Designing a nanobody against a bacterial nuclear transport factor 2 family protein

Target: MSLTTERALRAYATMMNTLDASSLEPLLADDFHYASQWVLAEIESKSAYLEYTLPKLDAIRQSGAAAWAEMGWLDREFPGPCVVIAQGDKDNLLAVVLAKVEDGKIKRLDLCGAPSPHSARRTGEYPGRNDHQRSAGRRP

Starting nanobody: QLQLVESGGGLVQAGGSLRLSCTASGSTDDMGWFRQGPGKEREFVAYIEDGSGTKYYADSVKGRFTISRDNAKNTLYLQMNSLKSEDTAVYYCAAFLFSPGPHTVWGKGTRVTVSS

The two are predicted to dock like this:
């Protein structure tokens, strides 16, 4: 069964919600590309991406800042599944994440301010983040 | 510079069928169809992922429209069955490219008119 874009994005959302890269790491292509509207240069390998993102996840965990990754769908200018990123409050939307899958691996992820996260249809699903009670739709 | 050229639009009676084509001048990633009806905003119709071939449809067209592509011909199709007057619109082919960053290339559009 080949990796779909939705499953790739779910793995990314799980990483962000749990602050643990184990859901995503095995799915990344060796020549994986990561782009962020908030960084100056595209990252062009799996190893470079992990070197960048693992300390970031640790910093978020140590700060106690809330990060929320919600499954979503875009249907305007760049349609398809996405992850909606929020910080602190679940409604404080910052970005969307898009993915491209190639040959059963994640070839790239793009964290973007355009398309706008406010244009996404939000599902209310936060993979890996159940707050013990939230896997059944319960919320803080 | 990627160019998309739609064809196959025309006048058709309600209940009828029509097939749209879109030929791309170069490499594409994901592709889809949008439409713009009179006095309305452009809206999503259908989308097909490169590679996986996963297809997505707007609720208004599910079960009536089928998106497909022929990579050998570099051509995207939209088969429209059981057409209704509310399907009257200019239909746009779109290519959704991830490099140098996520962006959309639009075709010129092809007009579909569904008469009662």
């Amino acid at each position: 069964m080949s990796l779909t874009t939705e499953r790739a994005l779910r793995a990314y959302a799980t990483m962000m919600n749990t602050l643990d890269a184990s859901s995503l790491e095995p799915l990344l292509a060796d020549d994986f590309h990561y782009a962020s509207q908030w960084v100056l240069a595209e990252i062009e390998s799996k190893s470079a991406y992990l070197e960048y993102t693992l300390p970031k996840l640790d910093a978020i965990r140590q700060s106690g800042a809330a990060a929320w990754a919600e499954m979503g769908w875009l249907d305007r200018e760049f349609p398809g599944p996405c992850v909606v990123i929020a910080q602190g409050d679940k409604d404080n939307l910052l970005a969307v994440v898009l993915a491209k899958v190639e040959d059963g691996k994640i070839k790239r992820l793009d964290l973007c301010g355009a398309p706008s996260p406010h244009s996404a249809r939000r599902t209310g699903e936060y993979p890996g983040r159940n707050d013990h009670q939230r896997s059944a739709g319960r919320r803080p | 510079q990627l160019q998309l050229v739609e064809s196959g639009g025309g006048l058709v009676q309600a209940g009828g069928s029509l097939r749209l084509s879109c030929t791309a001048s170069g490499s594409t990633d994901d592709m889809g169809w949008f439409r713009q009806g009179p006095g309305k905003e452009r809206e999503f119709v259908a989308y097909i992922e490169d590679g996986s071939g996963t297809k997505y449809y707007a609720d208004s067209v599910k079960g009536r429209f089928t998106i497909s592509r022929d990579n050998a011909k570099n051509t995207l199709y939209l088969q429209m069955n059981s057409l209704k007057s509310e399907d009257t619109a200019v239909y746009y082919c779109a290519a959704f490219l991830f490099s140098p960053g996520p962006h959309t290339v639009w075709g010129k559009g092809t007009r579909v008119t569904v008469s009662s």

The site on this nuclear transport factor 2 family protein includes a loop from Asp75 to Gly80, nearby strand residues such as Trp73, Leu98 to Lys100, Arg108 and Asp110, and a few residues near the N-terminus. Numbering is sequential along each chain and follows no antibody scheme, and every edit is in the binder. All structures and outcomes here come from computed predictions, and none is measured.

1. Problem: Is predicted binding lower or higher after K55T, F96P and H103R? Solution: Much lower. In the starting binder, Phe96 of the CDR3 loop rests against the target's Phe78 and Pro79, while the binder's His103 grazes that same Phe78 and its Lys55 has no lasting contact. The mutant cannot be placed reliably. Proline removes an aromatic ring and constrains the backbone, a plausible cause, but the edits are not separated here.

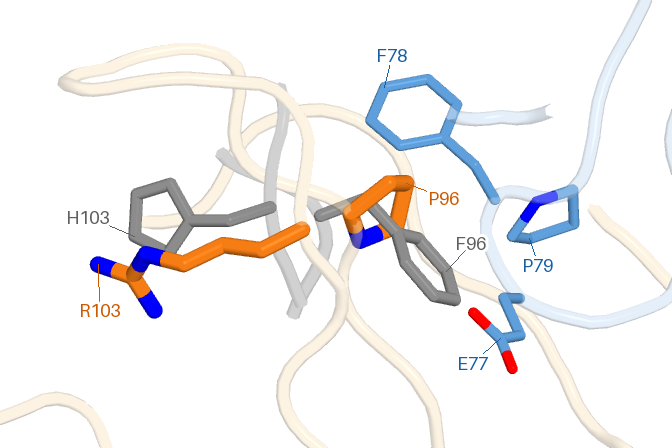
F96P and H103R, with old side chains in gray, new ones in orange, and the target's Glu77, Phe78 and Pro79 in blue. Throughout, dashed lines are the polar contacts of just the one model drawn; a bond that most other predictions lack is treated as absent in the text.

2. Problem: Is binding expected to be better after H103R alone, or not? Solution: It's worse. The binder's His103 only brushes target Phe78, yet with arginine the pose becomes uncertain. A long, charged side chain may suit this spot less well than a compact ring.

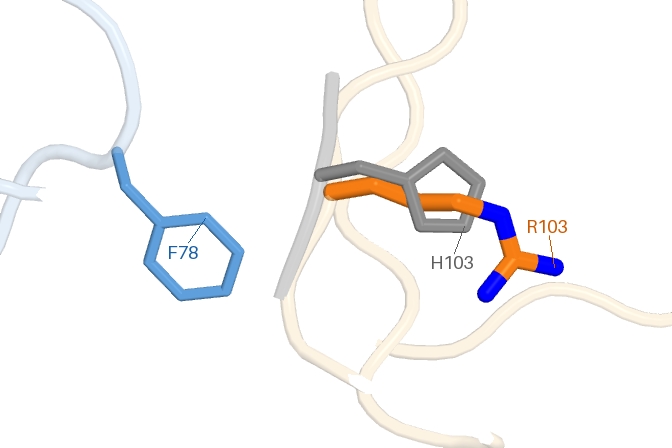
H103R beside the target's Phe78.

3. Problem: Is the F96G mutant predicted to improve on the best design so far? Solution: No, it is a large step backward. Glycine deletes the ring that lies against the target's Phe78 and Pro79, and no dependable pose remains. This single edit shows that binder Phe96 matters, probably because it covers those nonpolar residues and steadies CDR3.

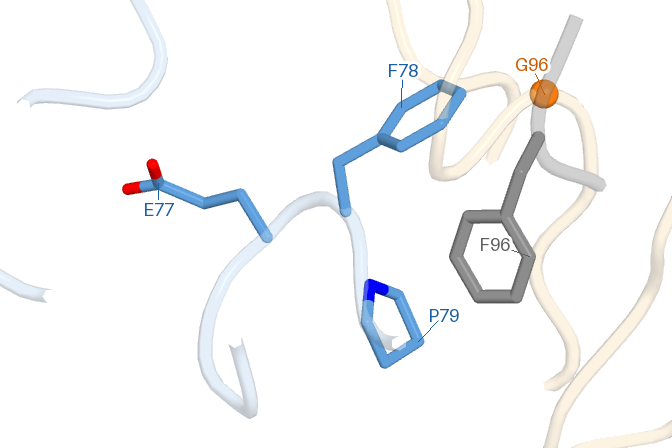
F96G laid onto the earlier design's pose, with the target's Glu77, Phe78 and Pro79.

4. Problem: Up, down or flat: modelled binding after G101R and H103R? Solution: Down. In the binder's CDR3, Gly101 has no persistent contact and His103 sits at the edge of target Phe78. The mutant's placement is too doubtful to read new contacts from. H103R loses by itself, so this result says little about G101R.

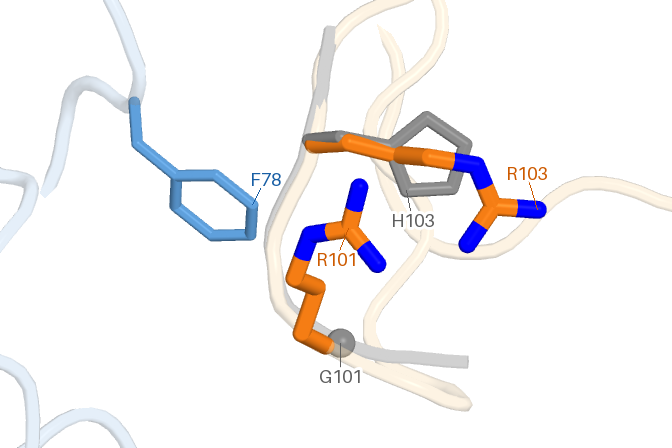
G101R and H103R, with the target's Phe78.

5. Problem: Is computed binding lower or higher after D29W and H103R? Solution: Much lower, so the starting design stays. The binder's Asp29, in CDR1, forms a salt bridge with target Lys100. Bulky, neutral tryptophan cannot replace that charge pair, and the mutant finds no convincing pose. The fall exceeds that of H103R alone, suggesting that D29W carries its own cost.

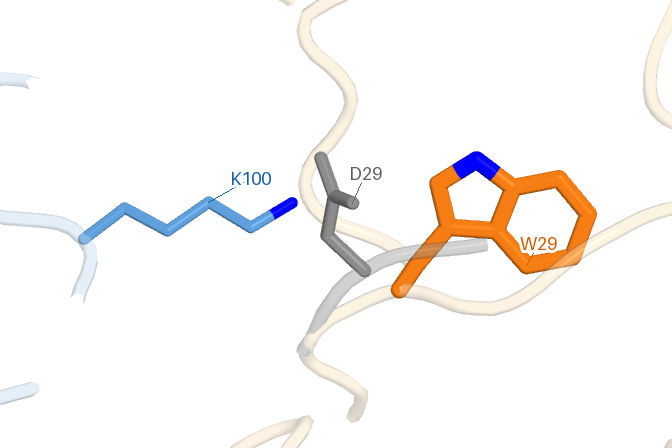
D29W laid onto the earlier design's pose, with the target's Lys100.

6. Problem: Is predicted binding better after D30N, L97I and F98Y, or not? Solution: Better, yes, and all three edits carry forward. Like the phenylalanine before it, binder Tyr98 lies against the target's Phe78, Ala99, Lys100 and Arg108, and it adds a hydrogen bond to the Ala99 backbone. Binder position 30 still has no stable contact, and position 97 still skims target Phe78. Elsewhere, binder Tyr47 loses target Gly80 and binder Pro102 loses target Asp110. The hydrogen bond is a tempting explanation, but no single edit can be credited.

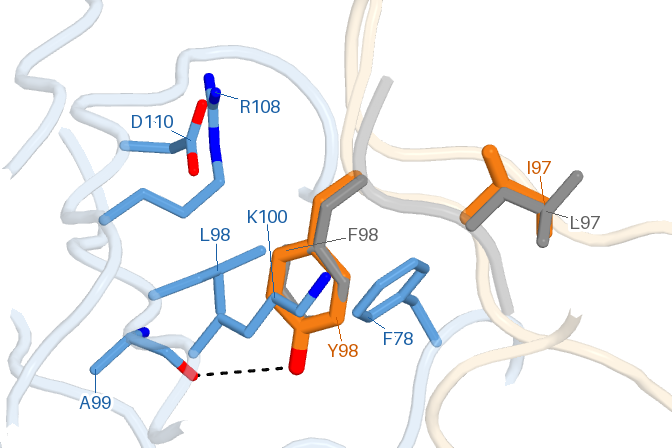
F98Y and L97I, with the target's Phe78, Ala99, Lys100 and Arg108.

7. Problem: Would you expect Y47W, I97T and T104Q to improve on the best design so far? Solution: No, the prediction is far worse. Beforehand, binder Tyr47 leans on target Pro79, binder Ile97 grazes target Phe78, and binder Thr104 hydrogen bonds to the backbone of target Glu77. Afterward there is no trustworthy pose. All three edits border the same target loop, where the larger tryptophan and longer glutamine may spoil the fit.

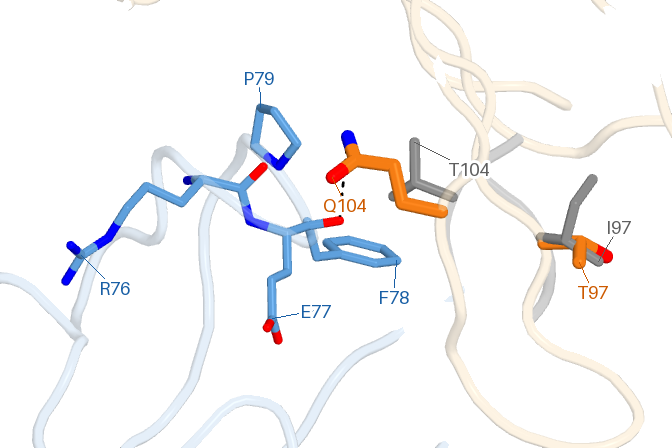
T104Q and I97T beside the target's Arg76, Glu77, Phe78 and Pro79.

8. Problem: Up, down or flat: predicted binding after G101R? Solution: Up, and the edit is kept. The binder's Arg101 makes no consistent contact with the target, just as glycine makes none, but neighboring Pro102 regains its packing against target Asp110. Replacing flexible glycine may settle CDR3 into a useful shape, although the contacts do not establish this.

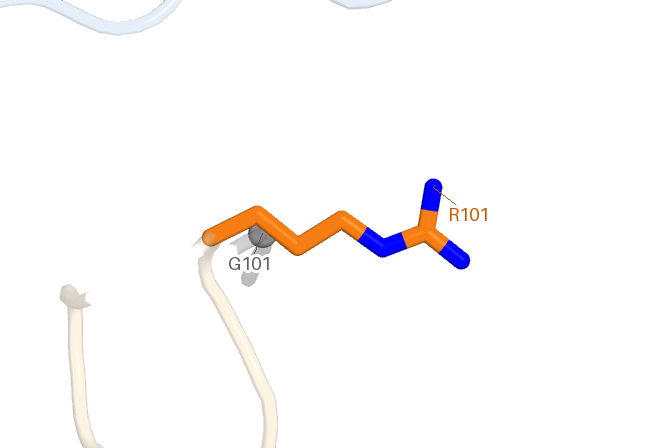
G101R, with no target residue close enough to be drawn.

9. Problem: With Arg101 in the binder, is modelled binding lower or higher after H103R? Solution: Lower. Histidine and arginine both meet target Ph​e78 only lightly, and binder Ser52 even gains packing against target Thr4. These contacts do not explain the loss, but H103R has now lost in two backgrounds.

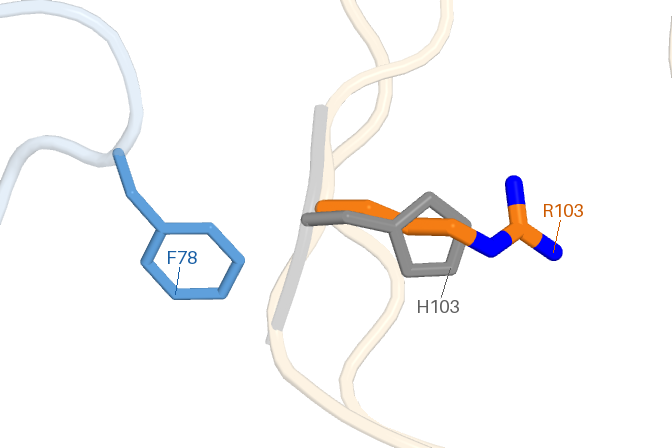
H103R next to the target's Phe78.

10. Problem: Is computed binding better after P102T, or not? Solution: It's far worse. The binder's Pro102 nestles against the target's Phe78, Leu98 and Asp110, whereas threonine keeps Phe78 and Asp110 but loses Leu98. The proline ring probably both fills a largely nonpolar recess and holds the CDR3 turn, jobs that a polar, less constrained residue does poorly.

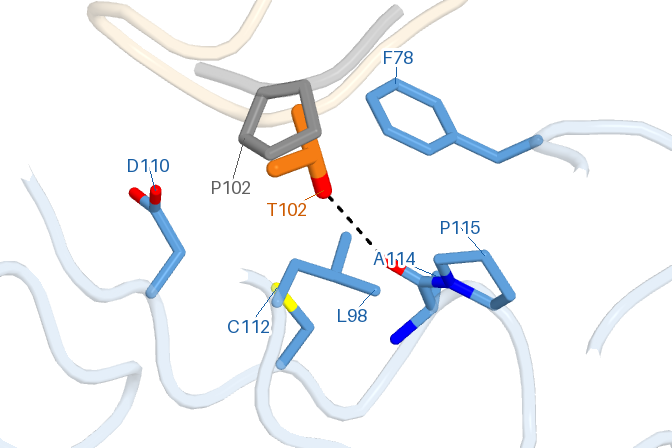
P102T among the target's Phe78, Leu98, Asp110 and Cys112.

11. Problem: Is the mutant with S99Y and H103R predicted to be an improvement? Solution: No, a step backward. Binder Ser99 brushes target Arg108, and tyrosine also reaches target Glu42 without packing firmly against either. Binder position 103 remains at the fringe of target Phe78. H103R could account for the loss, leaving the tyrosine's effect unclear.

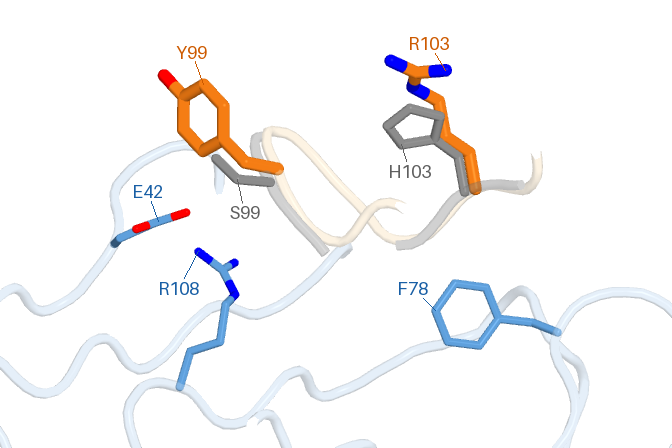
S99Y and H103R, with the target's Glu42, Phe78 and Arg108.

12. Problem: Up, down or flat: expected binding after I97L and Y98F? Solution: Up, and both reversions carry forward. Binder Phe98 gives up the hydrogen bond to target Ala99, keeps its packing partners and adds target Leu98. Binder position 97 grazes target Phe78 either way. Nonpolar packing may be worth more here than the hydrogen bond. This also hints that D30N drives the gain in mutant 6, though that mutant does not isolate it.

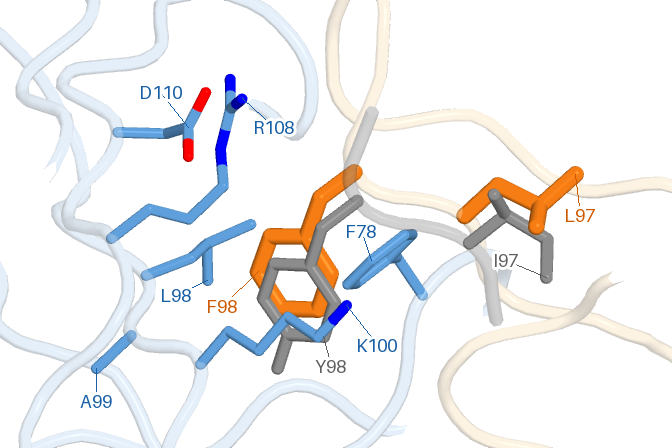
Y98F and I97L, with the target's Phe78, Leu98, Ala99, Lys100 and Arg108.

13. Problem: Is predicted binding lower or higher after S52D and F98Y? Solution: Lower. Binder Tyr98 restores the bond to the backbone of target Ala99 but loses target Leu98. In the binder's CDR2, Ser52 skims the target's Leu3 and Thr4, and aspartate skims only Thr4. Binder Phe44 gains contact with target Asp75. The result fits a preference for phenylalanine, but the new charge could also be responsible.

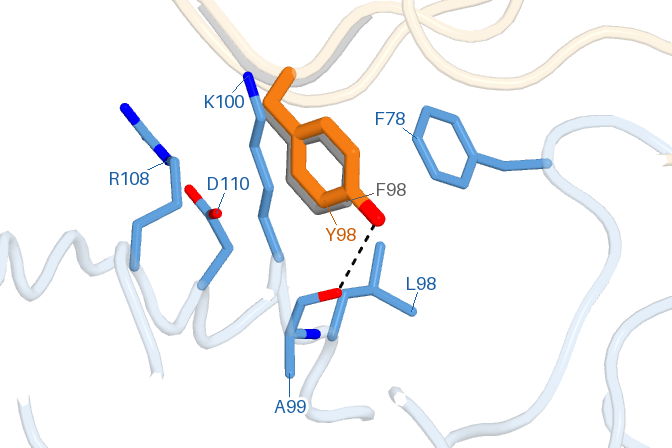
F98Y, with the target's Phe78, Leu98, Ala99, Lys100 and Arg108.

14. Problem: Is modelled binding better after Y47W, F98D and P100N, or not? Solution: It's much worse. The edits replace binder Tyr47, which covers the target's Pro79 and Gly80; binder Phe98, which sits between target Phe78 and the strands; and binder Pro100, which brushes the target's Glu42 and Arg108. No reliable pose emerges. Swapping a well-packed ring for a small charged group is a likely cause, though the other edits may contribute.

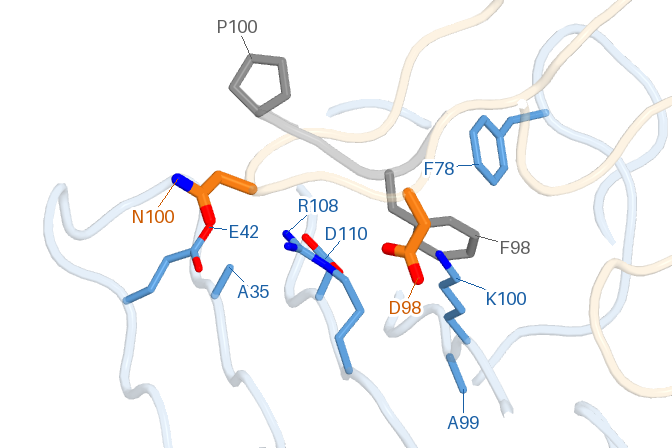
F98D and P100N laid onto the earlier design's pose, with the target's Glu42, Phe78, Ala99, Lys100 and Arg108.

15. Problem: Are T54Y, Y56P and F96H predicted to improve on the best design so far? Solution: No, they are a large setback. Binder position 54 stays marginal to target Thr4, while Y56P removes the ring that rests on target Trp73. Binder His96 keeps the target's Phe78 and Pro79 and adds a hydrogen bond to the Pro79 backbone. However, the binder's Phe34, Phe44 and Tyr47 lose the target's Arg76, Pro79 and Gly80, respectively. The new bond apparently cannot repay so much lost packing.

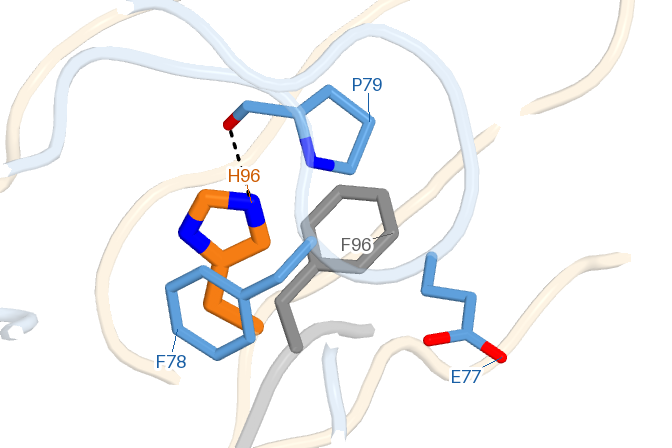
F96H beside the target's Glu77, Phe78 and Pro79.

16. Problem: Up, down or flat: computed binding after F98E? Solution: Sharply down. Binder Phe98 fits against the target's Phe78, Leu98, Ala99, Lys100 and Arg108, and with glutamate the complex has no clear arrangement. The lysine and arginine might seem to invite an acid, but they probably offer their hydrocarbon stems as walls for a ring.

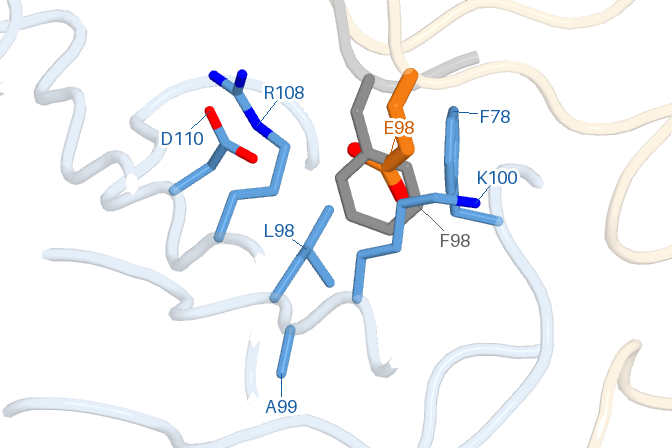
F98E, with the target's Phe78, Leu98, Ala99, Lys100 and Arg108.

17. Problem: Is predicted binding lower or higher after Y56I, F96Y and L97V? Solution: Much lower. Binder Ile56 still meets target Trp73, and binder Tyr96 still meets the target's Phe78 and Pro79. Binder Val97 loses a faint touch on target Phe78, while binder Ser52 gains target Thr4. These modest changes do not explain so large a fall. An ill-fitting hydroxyl or the loss of an aromatic partner for target Trp73 is possible.

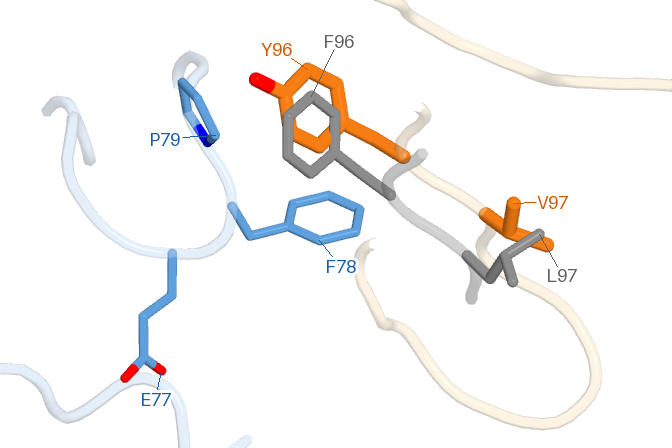
F96Y and L97V beside the target's Glu77, Phe78 and Pro79.

The best design overall is mutant 12: QLQLVESGGGLVQAGGSLRLSCTASGSTDNMGWFRQGPGKEREFVAYIEDGSGTKYYADSVKGRFTISRDNAKNTLYLQMNSLKSEDTAVYYCAAFLFSPRPHTVWGKGTRVTVSS

It differs from the start only by D30N and G101R, yet its predicted binding is far better and its interface is modelled with confidence. Neither edit makes a steady target contact when introduced, so any benefit from either is probably indirect.

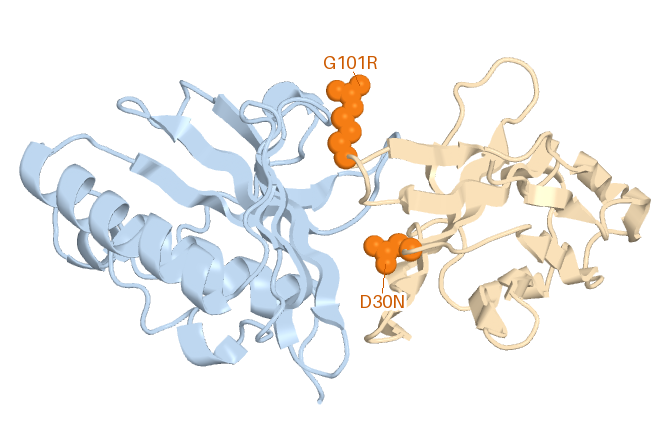
The final complex, with the target in pale blue, the binder in pale orange, and the D30N and G101R side chains as orange spheres.

The predictions favor a binder that surrounds the target's Phe78 and Pro79 with nonpolar rings. In the binder's CDR3, that means phenylalanine at 96 and 98 and proline at 102, with the latter two also reaching target Leu98. The binder's aromatic Phe34, Phe44 and Tyr47 line the same target loop, and its Tyr56 covers target Trp73. Around this core, the favored design pairs an acid at 29 with target Lys100 and makes hydrogen bonds from its Glu49 to target Thr5 and from its Thr104 to the backbone of target Glu77. It also carries Asn30 and Arg101 off the contact surface. The predictions disfavor glycine at binder position 96, an acid at 98, threonine at 102 and arginine at 103. Less certainly, since the evidence comes from combined edits, they also discourage trading close nonpolar packing for an extra hydrogen bond.